A binder at this site on Archease from Synergistales must cover exposed nonpolar side chains while accommodating the charged residues and backbone polar groups around them. All structures and binding effects here are computed, and none of these minibinders has been made or assayed.

Target sequence: MSWKIIDHEADSGFEAHGDTLDELFTESAAAFLFLCSGKSMASLQEEGLGTEFISLKATDLEELVVSWLNEILFLAETRLFFFVPSVVKVRTSPLSLYAEGLAAPCGTGALPVKAATYSGLAVQNVPAPYLRMIVDM

Starting binder: QGYRFAYSGDPDDAALNDRIFPLVYLASKVKDKEDIRRYYNQARVLAQRLKSERVRAAYANRIARKLAQ

The two are predicted to dock like this:
């Protein structure tokens, strides 16, 4: 499992790989949180307070990943913490996500990320779990 | 949720947010369309009182998108 940042003019994006959808969605959160905070998962985990949960349903993988990352962003925007996942479980029948994580405080300043989007989105489970996304910054 | 909100913002906004976020969360989980609309509308009215433009806009945008569905 891994992720890396993709440079793209005024916006940035990322690629992620996993052996499972659980790992892929964990790596997607790590990449997205790095774009939001400039911090690694390890750094955010050290700052973590209390336990939080995310539960989502979707009709396809594209909707699931966009909803996942936008929920993380929504928490940062409204509740002033980064959701740092410790457990991510993705089910495929029906398609859903459950996550448990720590709340890492974020500042009140402007966030550099505006949205996770469908633009340039590729997400798949087969032949191997893979994600690529351009993030609206 | 089983976590206390971590607030680094204005205390008045923090108190409002403790009332707003549970309504938005509940609206996202219930099935009855009239309950969904009622909870989002209650959240929208409270969110208009937020001092932070960023937090106010985030709630307004989420609620507007959900009510349009």
């Amino acid at each position: 499992m891994s992720w890396k940042i993709i440079d793209h003019e005024a916006d940035s994006g990322f690629e992620a790989h996993g052996d499972t959808l659980d790992e892929l969605f964990t790596e997607s959160a790590a990449a997205f949180l790095f774009l939001c905070s400039g911090k690694s998962m390890a750094s955010l985990q050290e700052e973590g307070l209390g336990t939080e949960f995310i539960s989502l349903k979707a009709t396809d993988l594209e909707e699931l990943v966009v909803s996942w990352l936008n929920e993380i962003l929504f928490l940062a925007e409204t509740r002033l913490f980064f959701f740092v996942p410790s457990v991510v479980k993705v089910r495929t029948s029906p398609l859903s996500l459950y996550a448990e994580g720590l709340a890492a405080p974020c500042g009140t300043g402007a966030l550099p990320v505006k949205a996770a989007t469908y633009s340039g989105l590729a997400v798949q489970n087969v032949p191997a779990p893979y994600l690529r996304m351009i993030v609206d910054m | 949720q089983g976590y206390r909100f971590a607030y680094s913002g204005d205390p008045d906004d923090a108190a409002l947010n403790d009332r707003i976020f549970p309504l938005v969360y509940l609206a996202s989980k219930v099935k009855d369309k009239e309950d969904i609309r009622r909870y989002y509308n209650q959240a929208r009215v409270l969110a208009q009182r937020l001092k932070s433009e960023r937090v106010r806009a985030a709630y307004a945008n989420r609620i507007a998108r959900k009510l349009a569905q």

Initially, binder F21 and V24 on helix 2 and Y59 and R62 on helix 4 gather around target F74, while binder helix 1 reaches the target loops at L49 and C106. Each trial mutates the baseline, the best binder so far.

Trial 1 combines N17→K and F21→L in helix 2, and predicted binding is much weaker. In the baseline, N17 hydrogen-bonds to the backbone of target T78, and F21 rests against target F74, L75 and R79. The variant cannot be placed reliably on the target, and either mutation could be responsible.

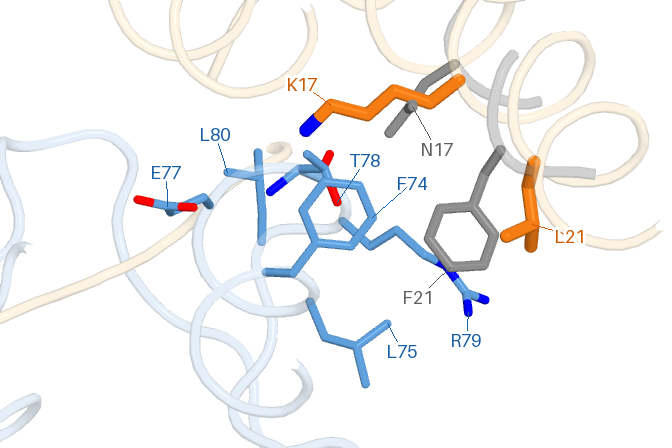
N17→K and F21→L overlaid on the baseline pose near target F74, T78 and R79, with old side chains gray, new ones orange and target residues blue. Dashes in these pictures mark polar contacts in a single prediction; some don't hold up in repeat predictions, and the text doesn't count them.

Trial 2 introduces G2→S, F5→E, F21→Y and V55→P, giving a far better predicted binder that becomes the baseline. Y21 keeps the old ring's contacts and adds a hydrogen bond to target E71, whose carboxylate suits a hydroxyl donor. Previously unengaged positions join in: S2 touches target G50 and hydrogen-bonds to target E52 and the T51 backbone, while E5 meets target L49. P55 lies against target T78, as valine does. Binder Y3 and A6 also gain contacts, so no single mutation can be credited.

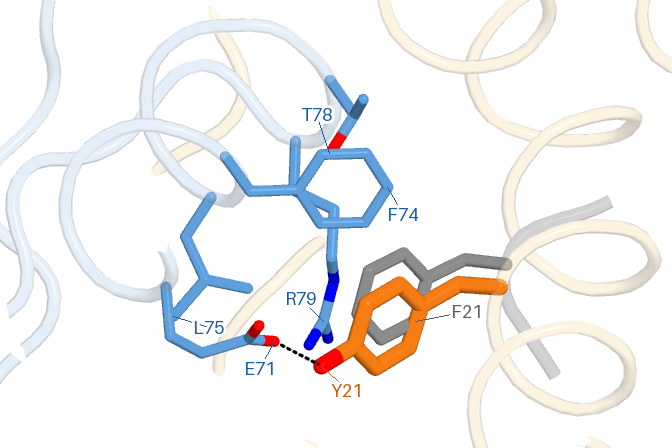
F21→Y beside target E71, F74, L75 and R79.

In trial 3, A58→L with R62→N is predicted to impair binding severely. Baseline A58 sits against target E77, while R62 forms a salt bridge with target E71 and contacts target F74. No dependable complex emerges. Short, neutral asparagine cannot reproduce the salt bridge, although leucine's bulk may also matter.

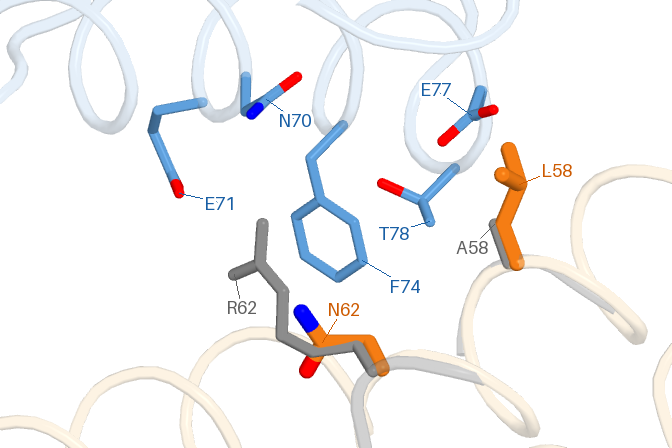
A58→L and R62→N overlaid on the baseline pose near target E71, F74 and E77.

Trial 4, E5→F and Y7→F in helix 1, is inferior by the score. Position 5 releases target L49, and the ring at 7 moves from target R79 and L80 to L49, F81, A103 and P105. Binder S2 also loses its contacts, and the new nonpolar packing apparently fails to compensate.

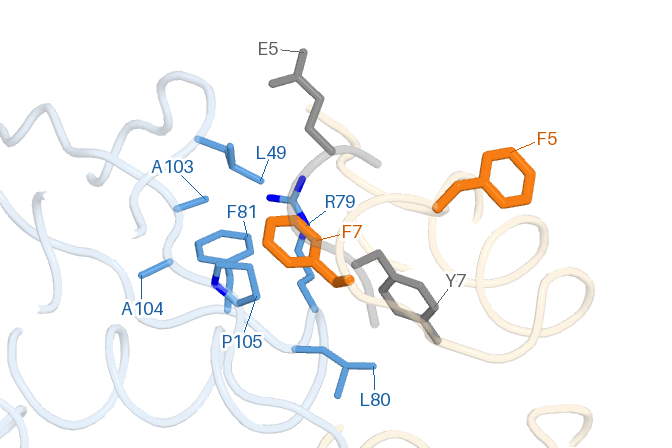
E5→F and Y7→F near target L49, L80, F81 and P105.

Trial 5 pairs E5→R with S8→V, and predicted binding is weaker. R5 gives up target L49. Valine lacks a hydroxyl, and a hydrogen bond from S8 to the target C106 backbone gives way to glancing contact with target P105 and C106. Either loss could account for the decline.

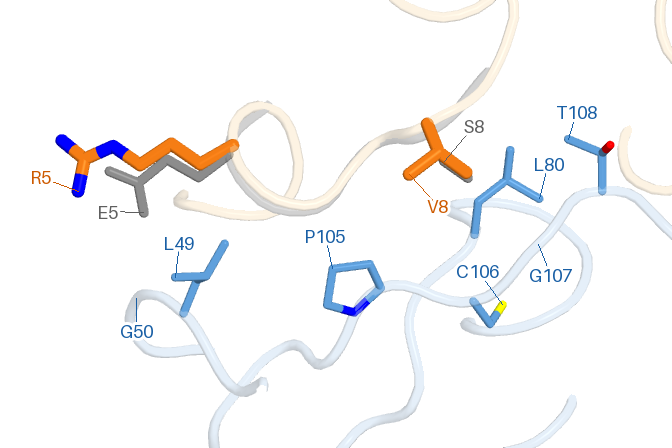
E5→R and S8→V near target L49, P105 and C106.

Trial 6, Y3→F with Y59→R, is predicted to be very harmful. Baseline Y3 contacts target R79 and F81 and bonds through its backbone to target E52, while Y59 covers target F74 and T78. The variant's placement is uncertain. Exchanging a ring for a charge at 59 is the larger chemical change, but its effect is not isolated.

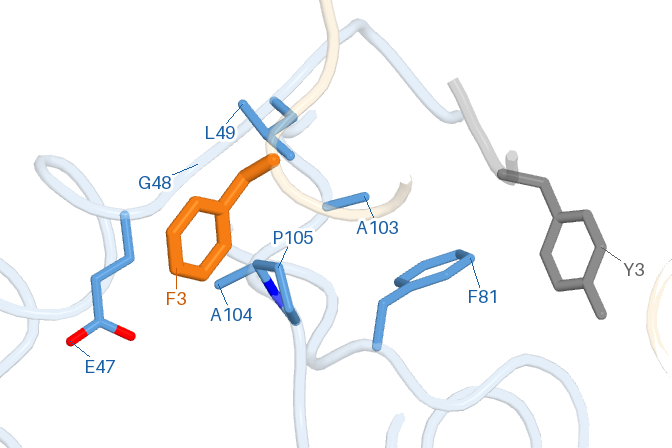
Y3→F overlaid on the baseline pose near target L49, F81 and A103.

Trial 7 makes Y7→F and Y21→A, yielding a far poorer predicted binder. A21 only grazes target R79, abandoning target E71, F74 and L75. F7 shifts and S2 disengages much as in trial 4, so the steeper decline suggests that the ring at 21 matters.

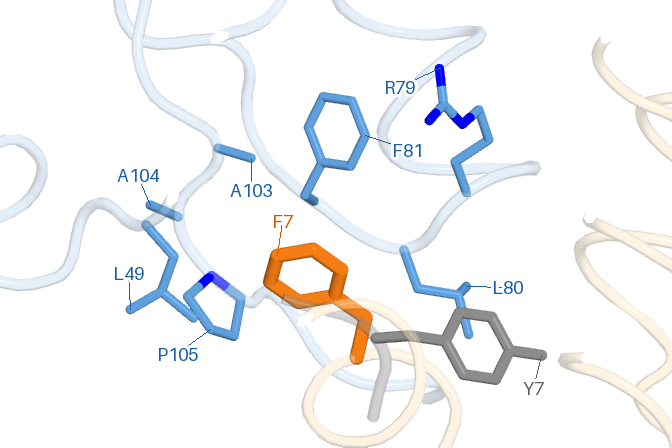
Y7→F among target L49, L80, F81, A103 and P105.

With S8→V and A58→Q in trial 8, predicted binding is much weaker. Position 8 again loses its hydrogen bond to target C106, and binder S2 detaches. Q58 retains alanine's contact with target E77, so the contacts do not clearly explain the size of the drop.

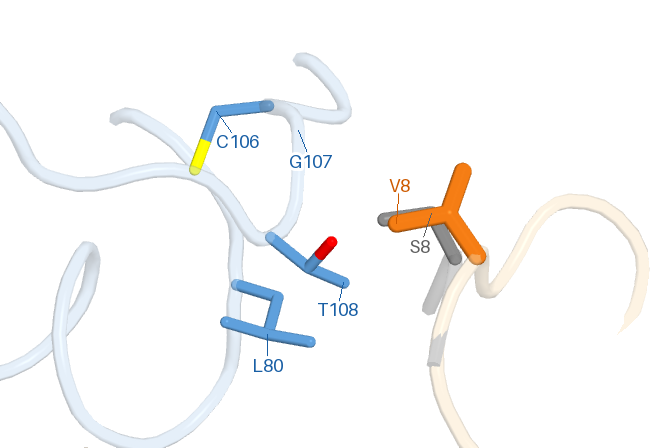
S8→V beside target C106, G107 and T108.

Trial 9 combines E5→L, N17→H, K29→Q and Y59→N and is far inferior by the score. In the baseline, E5 touches target L49, N17 and K29 hydrogen-bond to the target backbone at T78 and S55 respectively, and Y59 covers target F74 and T78. With no reliable complex, the loss cannot be apportioned.

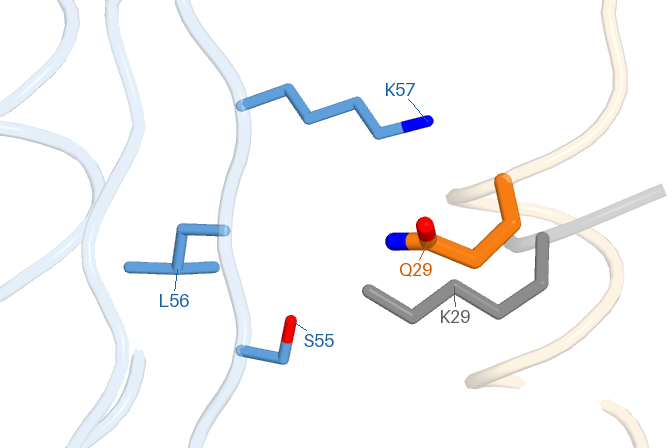
K29→Q near target S55, L56 and K57.

In trial 10, Y21→D and Y59→R are predicted to impair binding greatly. Both baseline rings lie against target F74, and the variant has no well-defined position. Charged side chains are plausibly poor partners for that phenyl ring, since burying them strips away water.

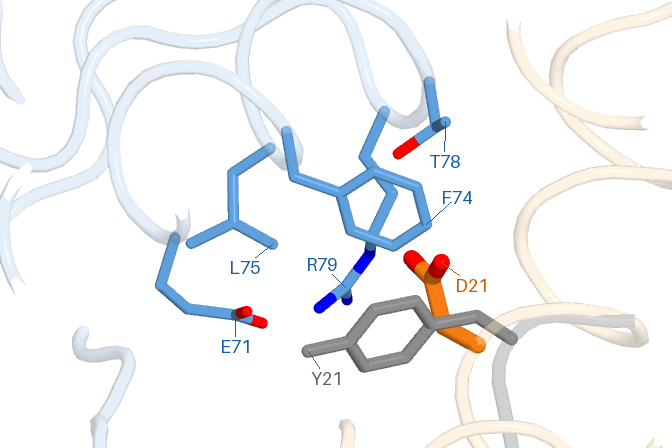
Y21→D overlaid on the baseline pose near target E71, F74 and L75.

Trial 11, R54→H with R62→Q, gives a much poorer predicted binder. Baseline R54 hydrogen-bonds to the backbone of target A76, G107 and G109, and R62 pairs with target E71. Both replacements have less reach and little or no charge, which may explain why no trustworthy arrangement is found.

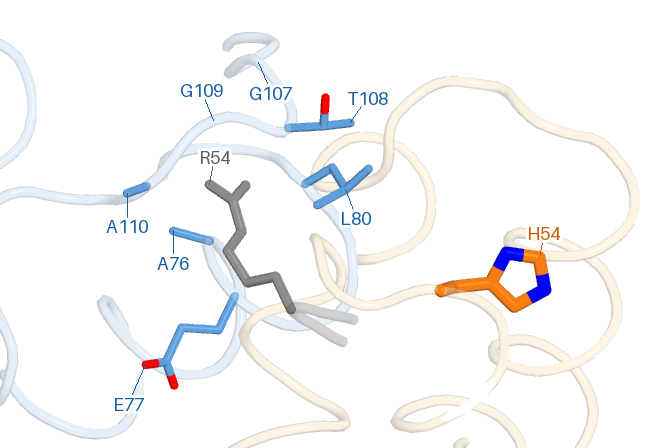
R54→H overlaid on the baseline pose near target A76, G107 and G109.

Trial 12 brings E5→Y, Y21→F, K31→R and P55→V, which together are predicted to be harmful. Y5 adds target F81 and A103 to its L49 contact, V55 still meets target T78, and loop position 31 stays unengaged. F21 keeps its packing but loses the bond to target E71, and binder S2 detaches. These losses may outweigh the gain at 5.

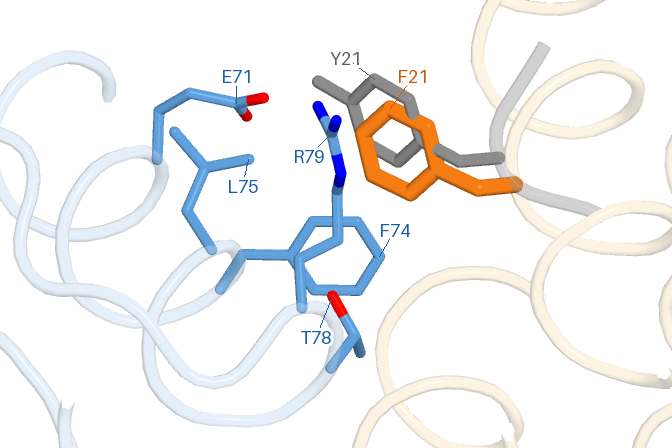
Y21→F beside target E71, F74, L75 and R79.

Trial 13, P22→G with R54→M, is predicted to improve binding, and both mutations are carried forward. Position 22 has no stable target contact before or after. M54 forfeits arginine's backbone hydrogen bonds but stays against target E77 and T108. Binder S2 disengages, while Q1 bonds to the target backbone at G50, and Y3 at R79 and L80. Arginine's bonds thus appear dispensable, although the gain could come from removing proline from helix 2.

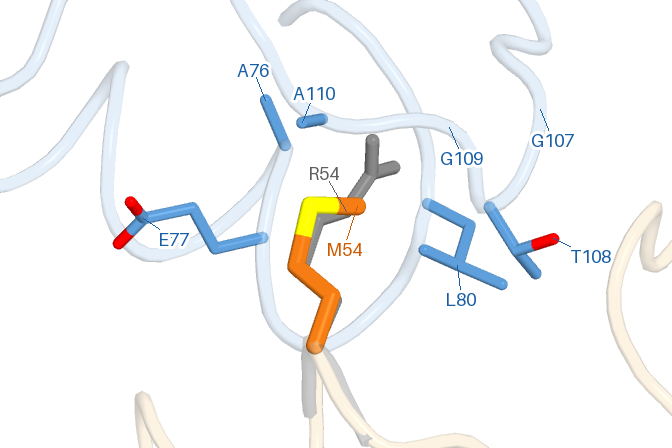
R54→M near target A76, E77, T108 and G109.

In trial 14, M54→P and R62→Q make predicted binding far weaker. They remove the methionine lying against target E77 and T108 and the charge paired with target E71, leaving no credible bound model. Proline may distort helix 4, but R62→Q, shared with trial 11, is also suspect.

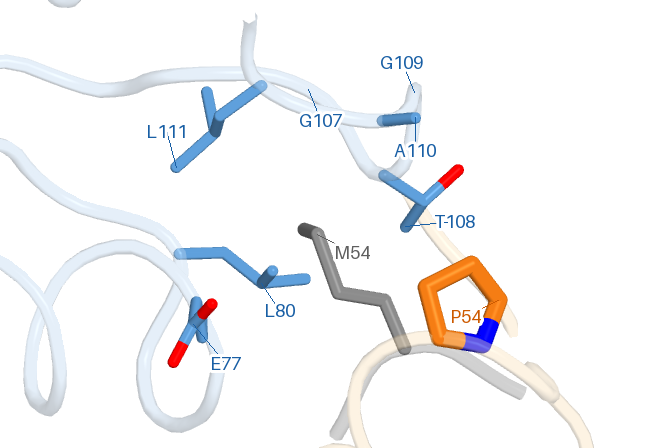
M54→P overlaid on the baseline pose near target E77 and T108.

Trial 15, R4→F with S52→L, is superior by the score and becomes the baseline. Neither original residue holds a steady contact, whereas F4 in helix 1 meets target L80 and loop residue L52 meets target T108. Binder Y3 and Y7 now bond to the target backbone at A103 and G107 respectively, while the Q1 and Y3 bonds from trial 13 disappear. Added nonpolar coverage is a plausible cause of the gain.

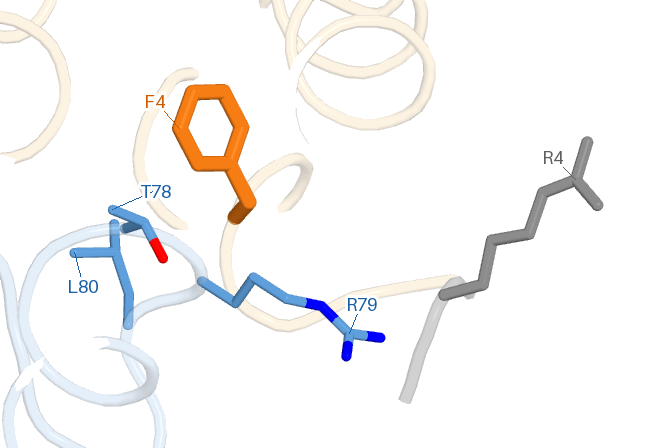
R4→F near target T78, R79 and L80, with the old binder overlaid on the new pose.

Trial 16 introduces Y3→K, K29→M, A58→S and Y59→L, a set predicted to be severely harmful. Baseline Y3 lies along target F81 and A103 to P105, K29 bonds to target S55, A58 touches target E77, and Y59 covers target F74 and T78. The variant cannot be positioned with confidence, perhaps through loss of the rings.

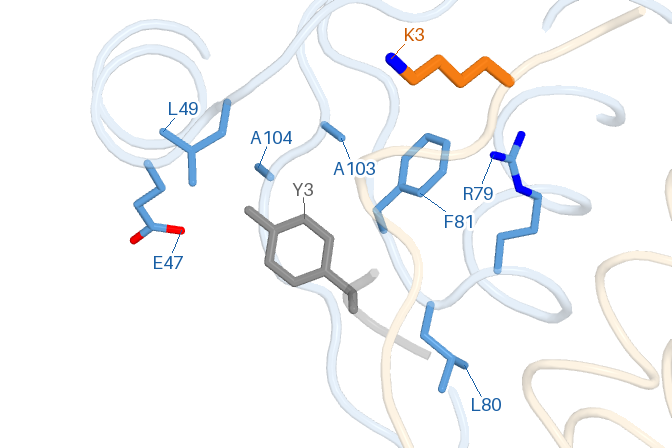
Y3→K overlaid on the baseline pose near target F81, A103 and A104.

Trial 17, Y21→M with R62→L, produces a far poorer predicted binder. Baseline Y21 contacts target F74, L75 and R79, and R62 bridges to target E71. No reliable complex results, suggesting that hydrophobicity alone cannot replace the ring and the charge together.

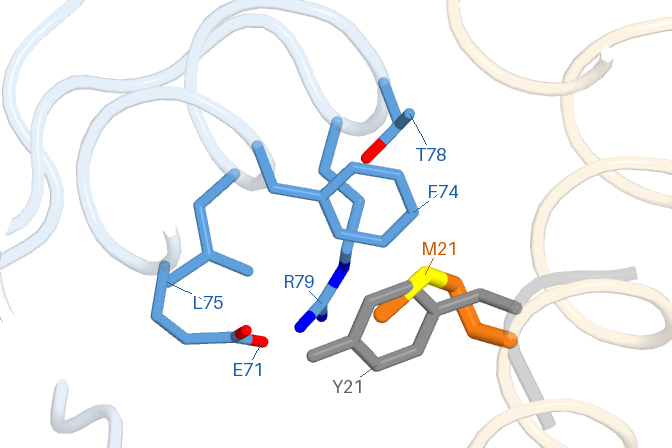
Y21→M overlaid on the baseline pose near target F74, L75 and R79.

The best design overall comes from trial 15 and carries G2→S, R4→F, F5→E, F21→Y, P22→G, S52→L, R54→M and V55→P. Its predicted binding is far stronger than the starting binder's, and its interface is modelled with confidence.

Final binder: QSYFEAYSGDPDDAALNDRIYGLVYLASKVKDKEDIRRYYNQARVLAQRLKLEMPRAAYANRIARKLAQ

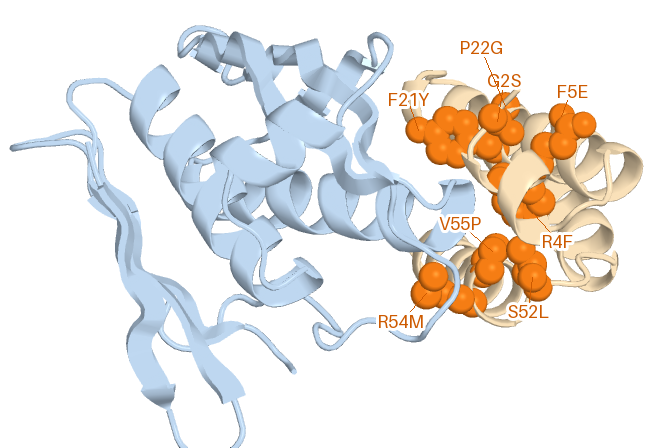
The final complex, with the target pale blue, the binder pale orange and side chains that differ from the start as orange spheres.

The predictions favor aromatic residues at binder positions 21 and 59 against target F74, with R62 pairing with target E71. Tyrosine appears preferable at 21, although its bond to target E71 is absent from the final model. Around this core, they favor binder Y3, Y7, N17 and K29 hydrogen-bonding to the target backbone, nonpolar F4 against target L80, L52 and M54 against target T108, and a small residue at 58. They disfavor nonaromatic replacements at 21 or 59, neutral ones at 62, and valine at 8. Because every trial changes several residues, each of these preferences remains an inference.